The target is a bacterial UPF0175 family protein: MNTVTLNLRLPQDVYLALQSSGLNRDQLEAQASRDMAVQLYTEGRLSLGKAAKMAGLPISAFWLSLVERGIPVFDYTEEDYEEDLAVVNRWVGDTA

The starting antibody Fv, numbered sequentially along each chain, is: VH: DVQLQESGPSLVKPSQTLSLTCSVTGDLVRRNMWSWIRKFPGNRLEYMGYVLSSGFTHYNPSLKSRISITRDTSKNQYYLDLNSVTTEDTATYYCANLAYGYWGQGTLVTVSA VL: DIVLTQSPATLSVTPGNSVSLSCRASQSVENFLHWYQQKSHESPRLLIKYASTLVSGIPSRFSGSGSGTDFTLSINSVETEDFGMYFCQQVYSDPATFGGGTKLEIK

Predicted structure:
């Protein structure tokens, strides 16, 4: 797999504070990649599949992490809305 | 309240296709990840695969040539098809939504001549 | 596949006592490990997500710890409704896999 390395610079006092909180270098790097993947996905710059690949996670695990963060994981058209409203209305009618 | 309920045959003959339906209420099939998981005799669990809100599917490689997971968003259902079954496919089959940690009640499917 | 090994296979306990259940992964799964309870004739119930996060509605006597390869589910002051099977599940690598389970039973 071809990769590109990006360098992240942190002020030393910030890095030491993060280490004192229990995050070592590898954990920080993994966290940074995953947080950036989430942000780039929410900005529409990466598809779900590419964001999951960036995070180093299968799509299922990445999807679940988005749910945990309260981030919507679907495209929604007016037709989708109308179909879904019909489904919801059937539930209301069935629970009488 | 999200509820999932499996339905389908309880007995399937070897070499046939096992087909199950999961009916979902309280949440929309379009919006979530929906999974199939099975439990073999002896309490071994196997994650079979899932379908996402986009329609994307992923299957356990051990099943990839035999499994298909599909959905019908207008009926709010999703489905499992497992081809060419053998007696080793005898198990309790669960539909599940992992985001909520909720599973259906499970349906026992016996593969027998 | 990542293999999850749960121990012990069976754990007998008198209600009121505390227990710990072990799950070991064949390689690091970071904190991508979940714990489920399954009672007879019931569906699995998610107790702990991401190694240590208690699921809403689950009693606080349940807790989880660990990261990497070694994980523990602890139950303080076991109650009679806690008896049943306990499974760990990793979601770090495809395919997701489950441990073989620990049966918690009354002594």
């Amino acid at each position: 797999m071809n990769t590109v390395t990006l360098n992240l610079r942190l002020p030393q006092d910030v890095y030491l504070a993060l280490q004192s909180s229990g995050l070592n270098r590898d954990q920080l790097e993994a966290q940074a990649s995953r947080d950036m993947a989430v942000q780039l996905y929410t900005e529409g710059r990466l598809s779900l599949g590419k964001a999951a690949k960036m995070a180093g996670l299968p799509i299922s695990a990445f999807w679940l992490s988005l749910v945990e963060r309260g981030i919507p994981v679907f495209d929604y058209t007016e037709e989708d809305y109308e179909e879904d409203l019909a489904v919801v209305n059937r539930w209301v009618g069935d629970t009488a | 309240d999200v509820q999932l309920q499996e339905s389908g045959p309880s007995l399937v003959k070897p070499s046939q296709t096992l087909s199950l339906t999961c009916s979902v209420t309280g949440d929309l099939v379009r919006r979530n990840m929906w999974s199939w998981i099975r439990k073999f005799p002896g309490n071994r669990l196997e994650y079979m695969g899932y379908v996402l809100s986009s329609g994307f599917t992923h299957y356990n490689p051990s099943l990839k040539s035999r499994i298909s997971i599909t959905r019908d968003t207008s009926k709010n259902q999703y489905y499992l098809d497992l081809n060419s079954v053998t007696t080793e496919d005898t198990a309790t089959y669960y539909c599940a939504n992992l985001a909520y940690g909720y599973w259906g009640q499970g349906t026992l499917v016996t593969v027998s001549a | 596949d990542i293999v999850l090994t749960q121990s012990p296979a069976t754990l007998s306990v008198t209600p009121g006592n505390s227990v710990s259940l072990s799950c070991r992964a064949s390689q690091s799964v970071e904190n991508f490990l979940h714990w489920y309870q399954q009672k007879s004739h019931e569906s699995p119930r998610l107790l702990i997500k991401y190694a240590s996060t208690l699921v809403s509605g689950i009693p606080s006597r349940f807790s989880g710890s660990g990261s990497g390869t070694d994980f523990t589910l602890s139950i303080n002051s076991v109650e009679t409704e806690d008896f049943g099977m306990y499974f760990c599940q990793q979601v770090y690598s495809d395919p997701a896999t489950f441990g073989g389970g620990t049966k918690l039973e009354i002594k």

All structures and outcomes here are computational predictions, evaluated at the binding interface, rather than measurements.

Step 1 combines heavy Asn32Ile/Ser53Gly with light Phe32Tyr/Tyr50His and is computed to be unfavorable. Originally, heavy Ser53 hydrogen-bonds to the backbone of target Val73, light Phe32 rests against target Leu57 and Ala61, and light Tyr50 meets target Glu68. The variant cannot be placed reliably, so the fate of these contacts is unknown. The starting sequence remains the working design.

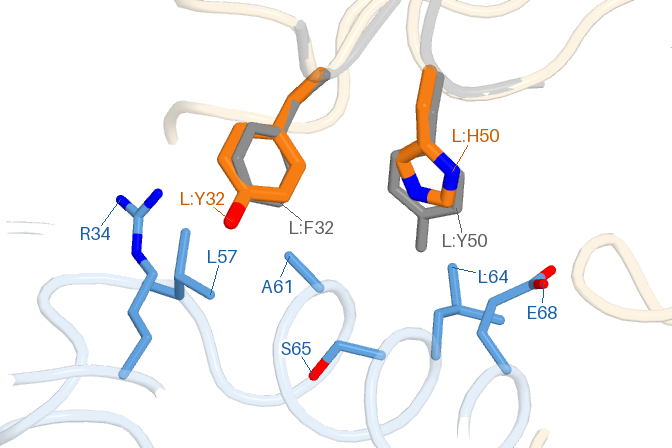
Light Phe32Tyr/Tyr50His is overlaid on the earlier pose, with old side chains gray, new ones orange, and target residues, including Leu57, Ala61 and Glu68, blue. Here and below, any dashes link polar atoms that lie close in one sampled model; the text goes by what most predictions agree on, which may be fewer bonds.

Step 2, heavy Ala99Ile, is computed to be neutral and is not retained. Alanine only grazes target Trp63 and Leu64, whereas isoleucine sits against both and reaches target Val67. Contacts elsewhere are both gained and lost, so this hydrophobic patch appears to accept the larger side chain without net benefit.

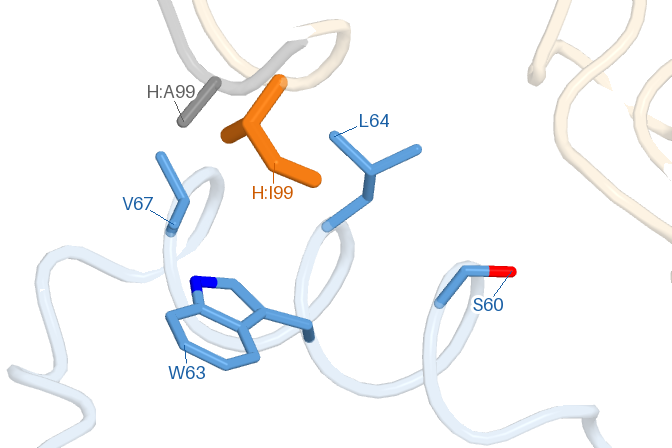
Heavy Ala99Ile is shown with target Trp63, Leu64 and Val67.

In step 3, heavy Asp27Tyr/Arg31Lys/Ala99Gln with light Glu30Tyr is computed to be unfavorable. Tyrosine cannot reproduce the salt bridge from light Glu30 to target Arg34, and heavy Gln99 brings a polar amide toward the hydrophobic patch. Either could be costly, but there is no dependable structure to consult.

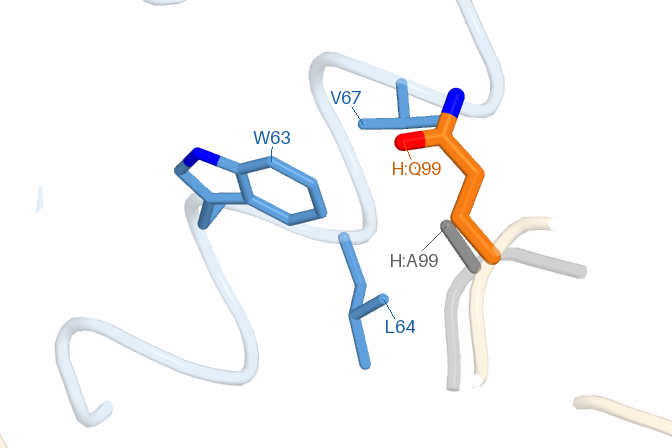
Heavy Ala99Gln is overlaid on the earlier pose beside target Trp63, Leu64 and Val67.

For step 4, heavy Leu28Trp/Ser53Gln with light Glu30Lys/Tyr50Asn, the computed effect is unfavorable. Light Lys30 would face target Arg34 with a like charge, while heavy Trp28 adds bulk where leucine meets target Asp84, Val87 and Trp91. Repulsion and crowding remain conjectures because the variant's placement is uncertain.

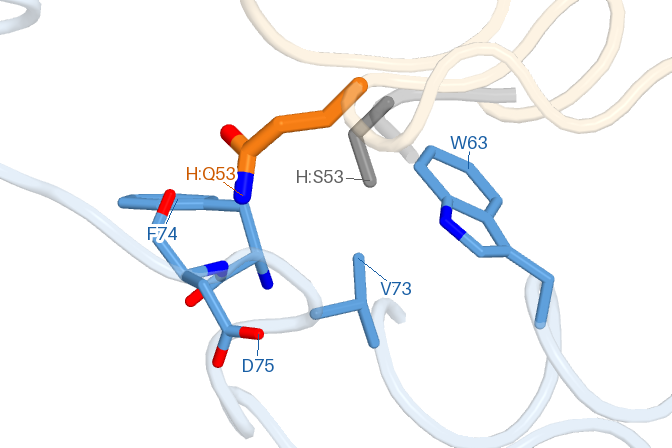
Heavy Ser53Gln is superimposed on the earlier pose near target Val73 and Phe74.

Step 5 introduces light Asp94Gln, which is computed to be favorable and enters the working design. Aspartate lies against target Pro58, while the uncharged glutamine only brushes target Ser60. The binder shifts, bringing heavy Tyr100, light Val91 and light Tyr92 against target Val67, Leu64 and Pro58, respectively, as heavy Leu28 leaves target Asp84 and Val87. The benefit may come from this reseating more than from glutamine's own contact.

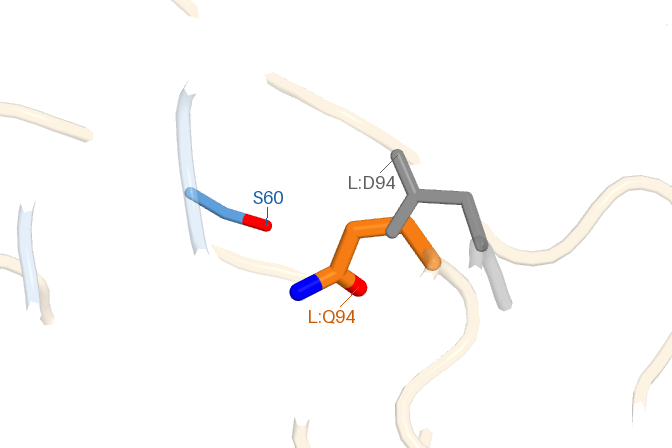
Light Asp94Gln appears near target Ser60, with the old binder overlaid on the new pose.

Step 6, heavy Arg31Leu/Leu52Phe/Phe56Gly with light Phe32Trp, is computed to be strongly unfavorable. Glycine removes the heavy Phe56 ring that meets target Tyr76 and Tyr81, and tryptophan enlarges the ring beside target Leu57 and Ala61. No trustworthy complex emerges, and the four effects cannot be separated.

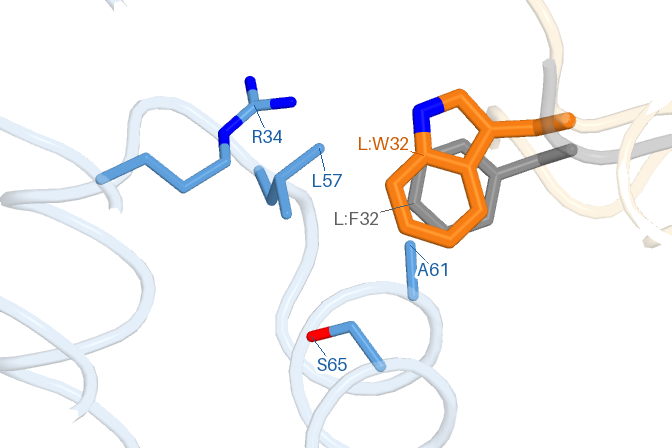
Light Phe32Trp is overlaid on the earlier pose beside target Leu57 and Ala61.

Heavy Arg31Gly/Leu52Phe/Phe56Leu and light Tyr50Arg make up step 7, whose computed effect is strongly unfavorable. Heavy Arg31 gives up the side chain that contacts target Phe74, and light Tyr50, hydrogen-bonded to the backbone of target Leu64, becomes a flexible cation. Lost packing is a plausible cause, although the new arrangement is unresolved.

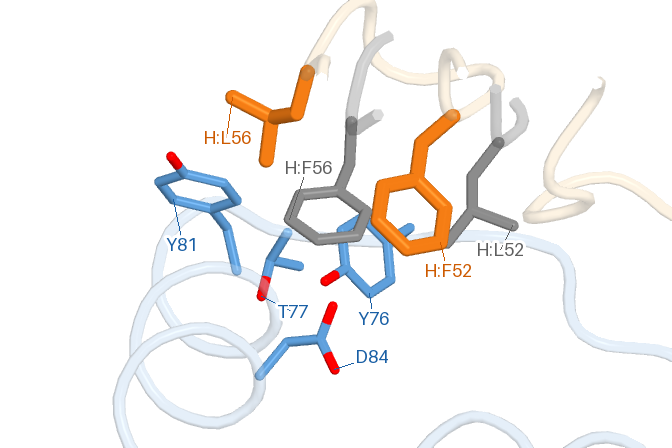
Heavy Leu52Phe/Phe56Leu is shown with target Tyr76 and Tyr81.

Step 8 joins heavy Ser54Asp/His58Tyr to light Tyr92Leu/Pro95Asn and is computed to be favorable, so all four carry forward. Heavy residue 54 trades contact with target Tyr76 for a glancing approach to target Phe74. Light Leu92 only skims target Leu57 and Pro58, where tyrosine sat firmly, and the other two positions make no lasting target contact. The binder shifts again, setting heavy Leu28 against target Tyr81, Asp84 and Val88. The gain may be indirect, and no single mutation can claim it.

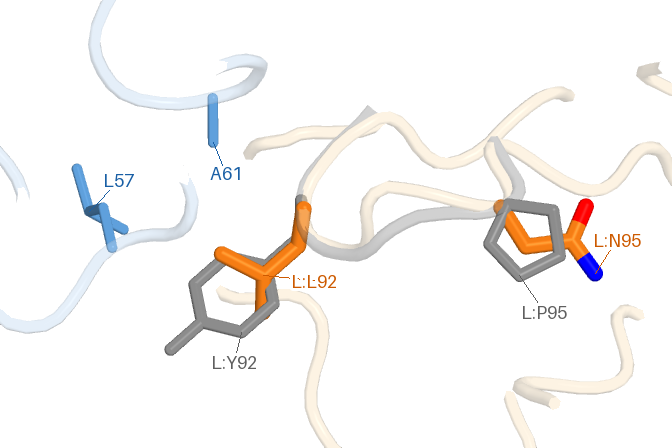
Light Tyr92Leu/Pro95Asn appears with target Leu57 and Ala61, with the old binder overlaid on the new pose.

In step 9, heavy Asp27Glu/Ser53Asp with light Glu30Pro/Tyr50His is computed to be strongly unfavorable. Proline removes the charge that pairs with target Arg34 and may distort its loop. The hydrogen bonds from heavy Asp27 to target Tyr81 and from light Tyr50 to target Leu64 are also at risk, but the model is too uncertain to tell.

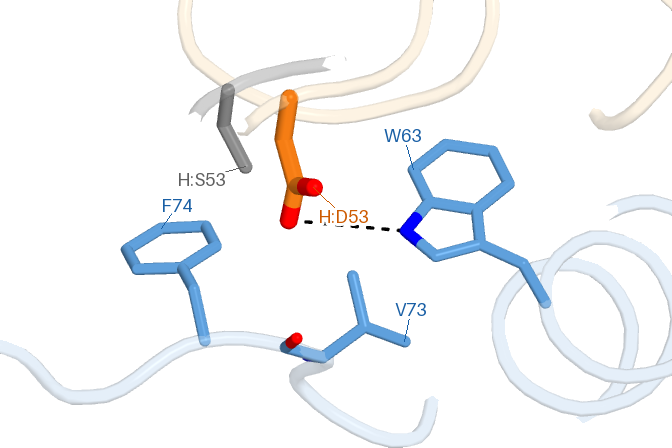
Heavy Ser53Asp is shown with target Trp63, Val73 and Phe74.

Step 10 makes heavy Ser53Asp alone, and the computed effect is about neutral, leaving the working design unchanged. Serine's contact with target Phe74 disappears, the pose shifts, and heavy Leu28 loses its recently gained contacts. These interactions therefore seem dispensable, and this mutation by itself does not explain step 9.

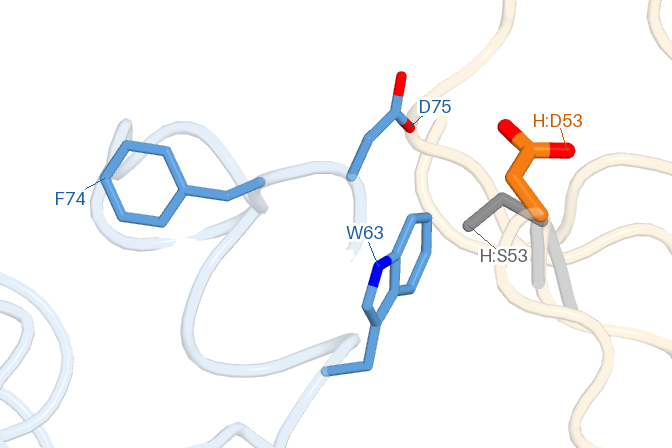
Heavy Ser53Asp is shown with target Trp63, Phe74 and Asp75.

Light Leu92Trp, in step 11, is computed to be strongly unfavorable. Leucine's loose approach to target Leu57, Pro58 and Ala61 gives way to an ill-defined complex. Since tyrosine was accommodated earlier, the difficulty may lie in the size or shape of tryptophan's double ring.

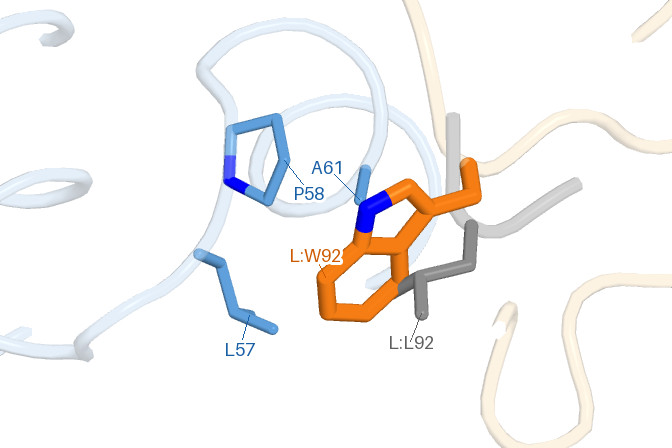
Light Leu92Trp is shown with target Leu57, Pro58 and Ala61.

Step 12 introduces heavy Asn32Leu, with a strongly unfavorable computed result. Asparagine hardly reaches target Trp63, yet its replacement leaves the binder without a reliable placement. Target contacts do not explain this; the amide may instead support the shape of its own loop.

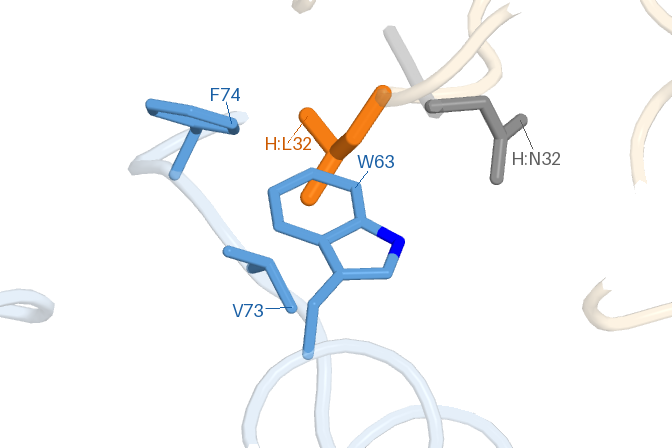
Heavy Asn32Leu is overlaid on the earlier pose near target Trp63, Val73 and Phe74.

Step 13, heavy Gly26Tyr/Asp54Trp with light Leu92Val/Gln94Met, is computed to be strongly unfavorable. Beforehand, the backbone of heavy Gly26 hydrogen-bonds to target Asn89, and light Gln94 lies against target Pro58. Two new aromatic side chains could strain the heavy loops, but without a credible structure the cause stays open.

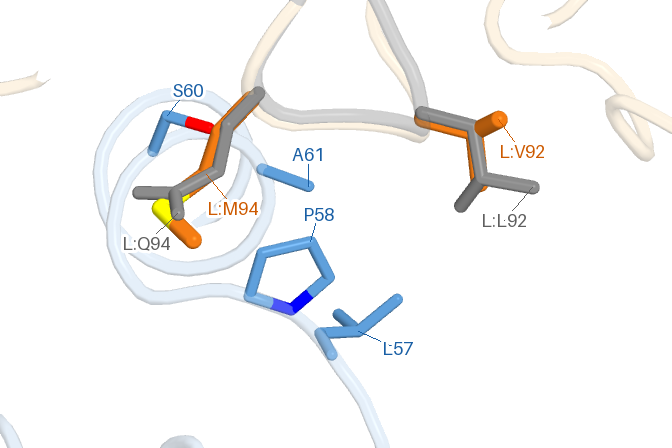
Light Leu92Val/Gln94Met is superimposed on the earlier pose beside target Leu57, Pro58 and Ala61.

In step 14, light Tyr50Phe is computed to be favorable and joins the working design. Removing the hydroxyl sacrifices the hydrogen bond to the backbone of target Leu64, but the ring now nestles against that leucine while keeping contact with target Glu68. A buried hydroxyl must shed its water, and this hydrogen bond may not have repaid the cost.

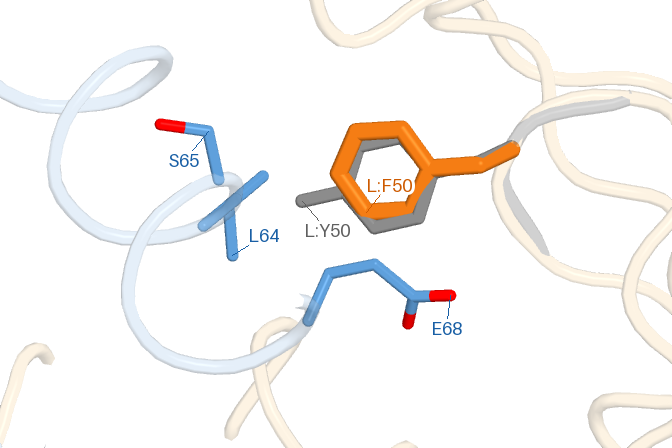
Light Tyr50Phe appears beside target Leu64 and Glu68, with the old binder overlaid on the new pose.

Step 15 makes light Phe32Trp alone and is computed to be unfavorable. Tryptophan keeps the contacts with target Leu57 and Ala61 but loses target Ser65, and light Phe50 parts from target Leu64. The larger ring apparently disturbs its neighbor's fit as well as its own.

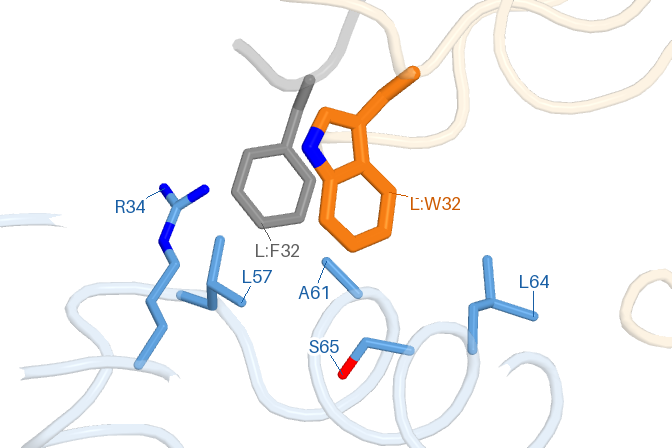
Light Phe32Trp is shown with target Leu57, Ala61, Leu64 and Ser65.

For step 16, light Phe50Lys, the computed effect is strongly unfavorable. Lysine forms a salt bridge with target Glu68, but light Lys49 loses its own bridge to that residue, and the ring's contact with target Leu64 vanishes. The mutation seems merely to exchange one ion pair for another while surrendering hydrophobic packing.

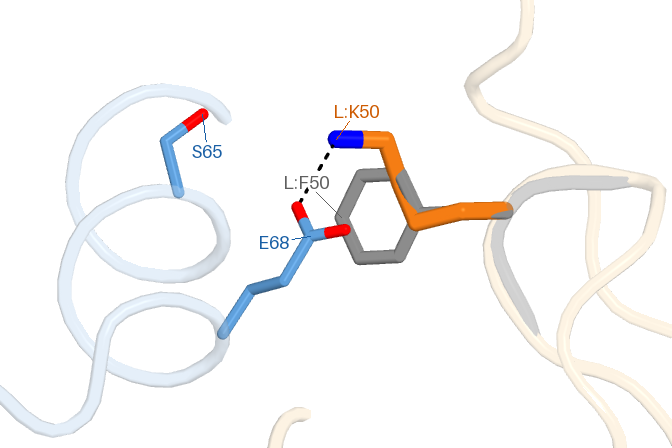
Light Phe50Lys appears beside target Ser65 and Glu68, with the old binder overlaid on the new pose.

The best design is that of step 14, carrying heavy Ser54Asp/His58Tyr and light Tyr50Phe/Tyr92Leu/Asp94Gln/Pro95Asn. It is computed to be far more favorable than the start, with moderate confidence in its predicted interface.

Its sequence is: VH: DVQLQESGPSLVKPSQTLSLTCSVTGDLVRRNMWSWIRKFPGNRLEYMGYVLSDGFTYYNPSLKSRISITRDTSKNQYYLDLNSVTTEDTATYYCANLAYGYWGQGTLVTVSA VL: DIVLTQSPATLSVTPGNSVSLSCRASQSVENFLHWYQQKSHESPRLLIKFASTLVSGIPSRFSGSGSGTDFTLSINSVETEDFGMYFCQQVLSQNATFGGGTKLEIK

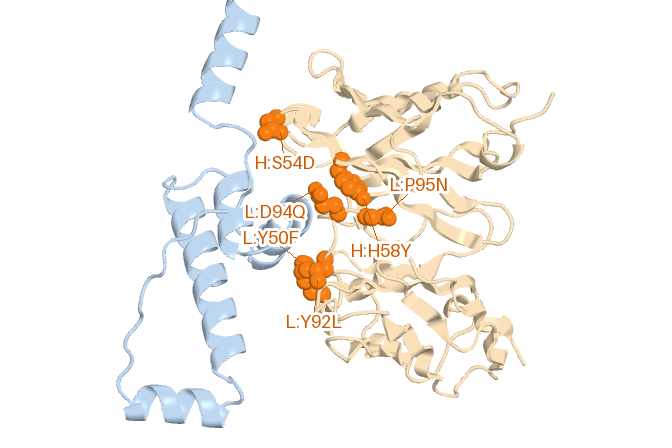
The whole complex shows the target in pale blue, the binder in pale orange, and side chains that differ from the start as orange spheres.

The predictions favor a binder that covers the target surface from Leu57 to Val67 with mostly nonpolar side chains. Heavy Met33, Leu52, Ala99 and Tyr100, together with light Val91, cover target Trp63, Leu64 and Val67. Phenylalanine is the best residue tried at light positions 32 and 50, glutamine is preferred to aspartate at light 94, and heavy 99 accepts alanine or isoleucine. Complementary charges surround this patch: heavy Arg30 pairs with target Asp80, Glu83 and Asp84, light Glu30 with target Arg34, and light Lys49 with target Glu68, although none of these binder residues is mutated alone.

The predictions disfavor tryptophan at light 32 or 92, leucine in place of heavy Asn32, and a lysine at light 50 that competes for an already paired glutamate. On this target, they appear to reward well-fitted packing more than added bulk or an extra polar bond.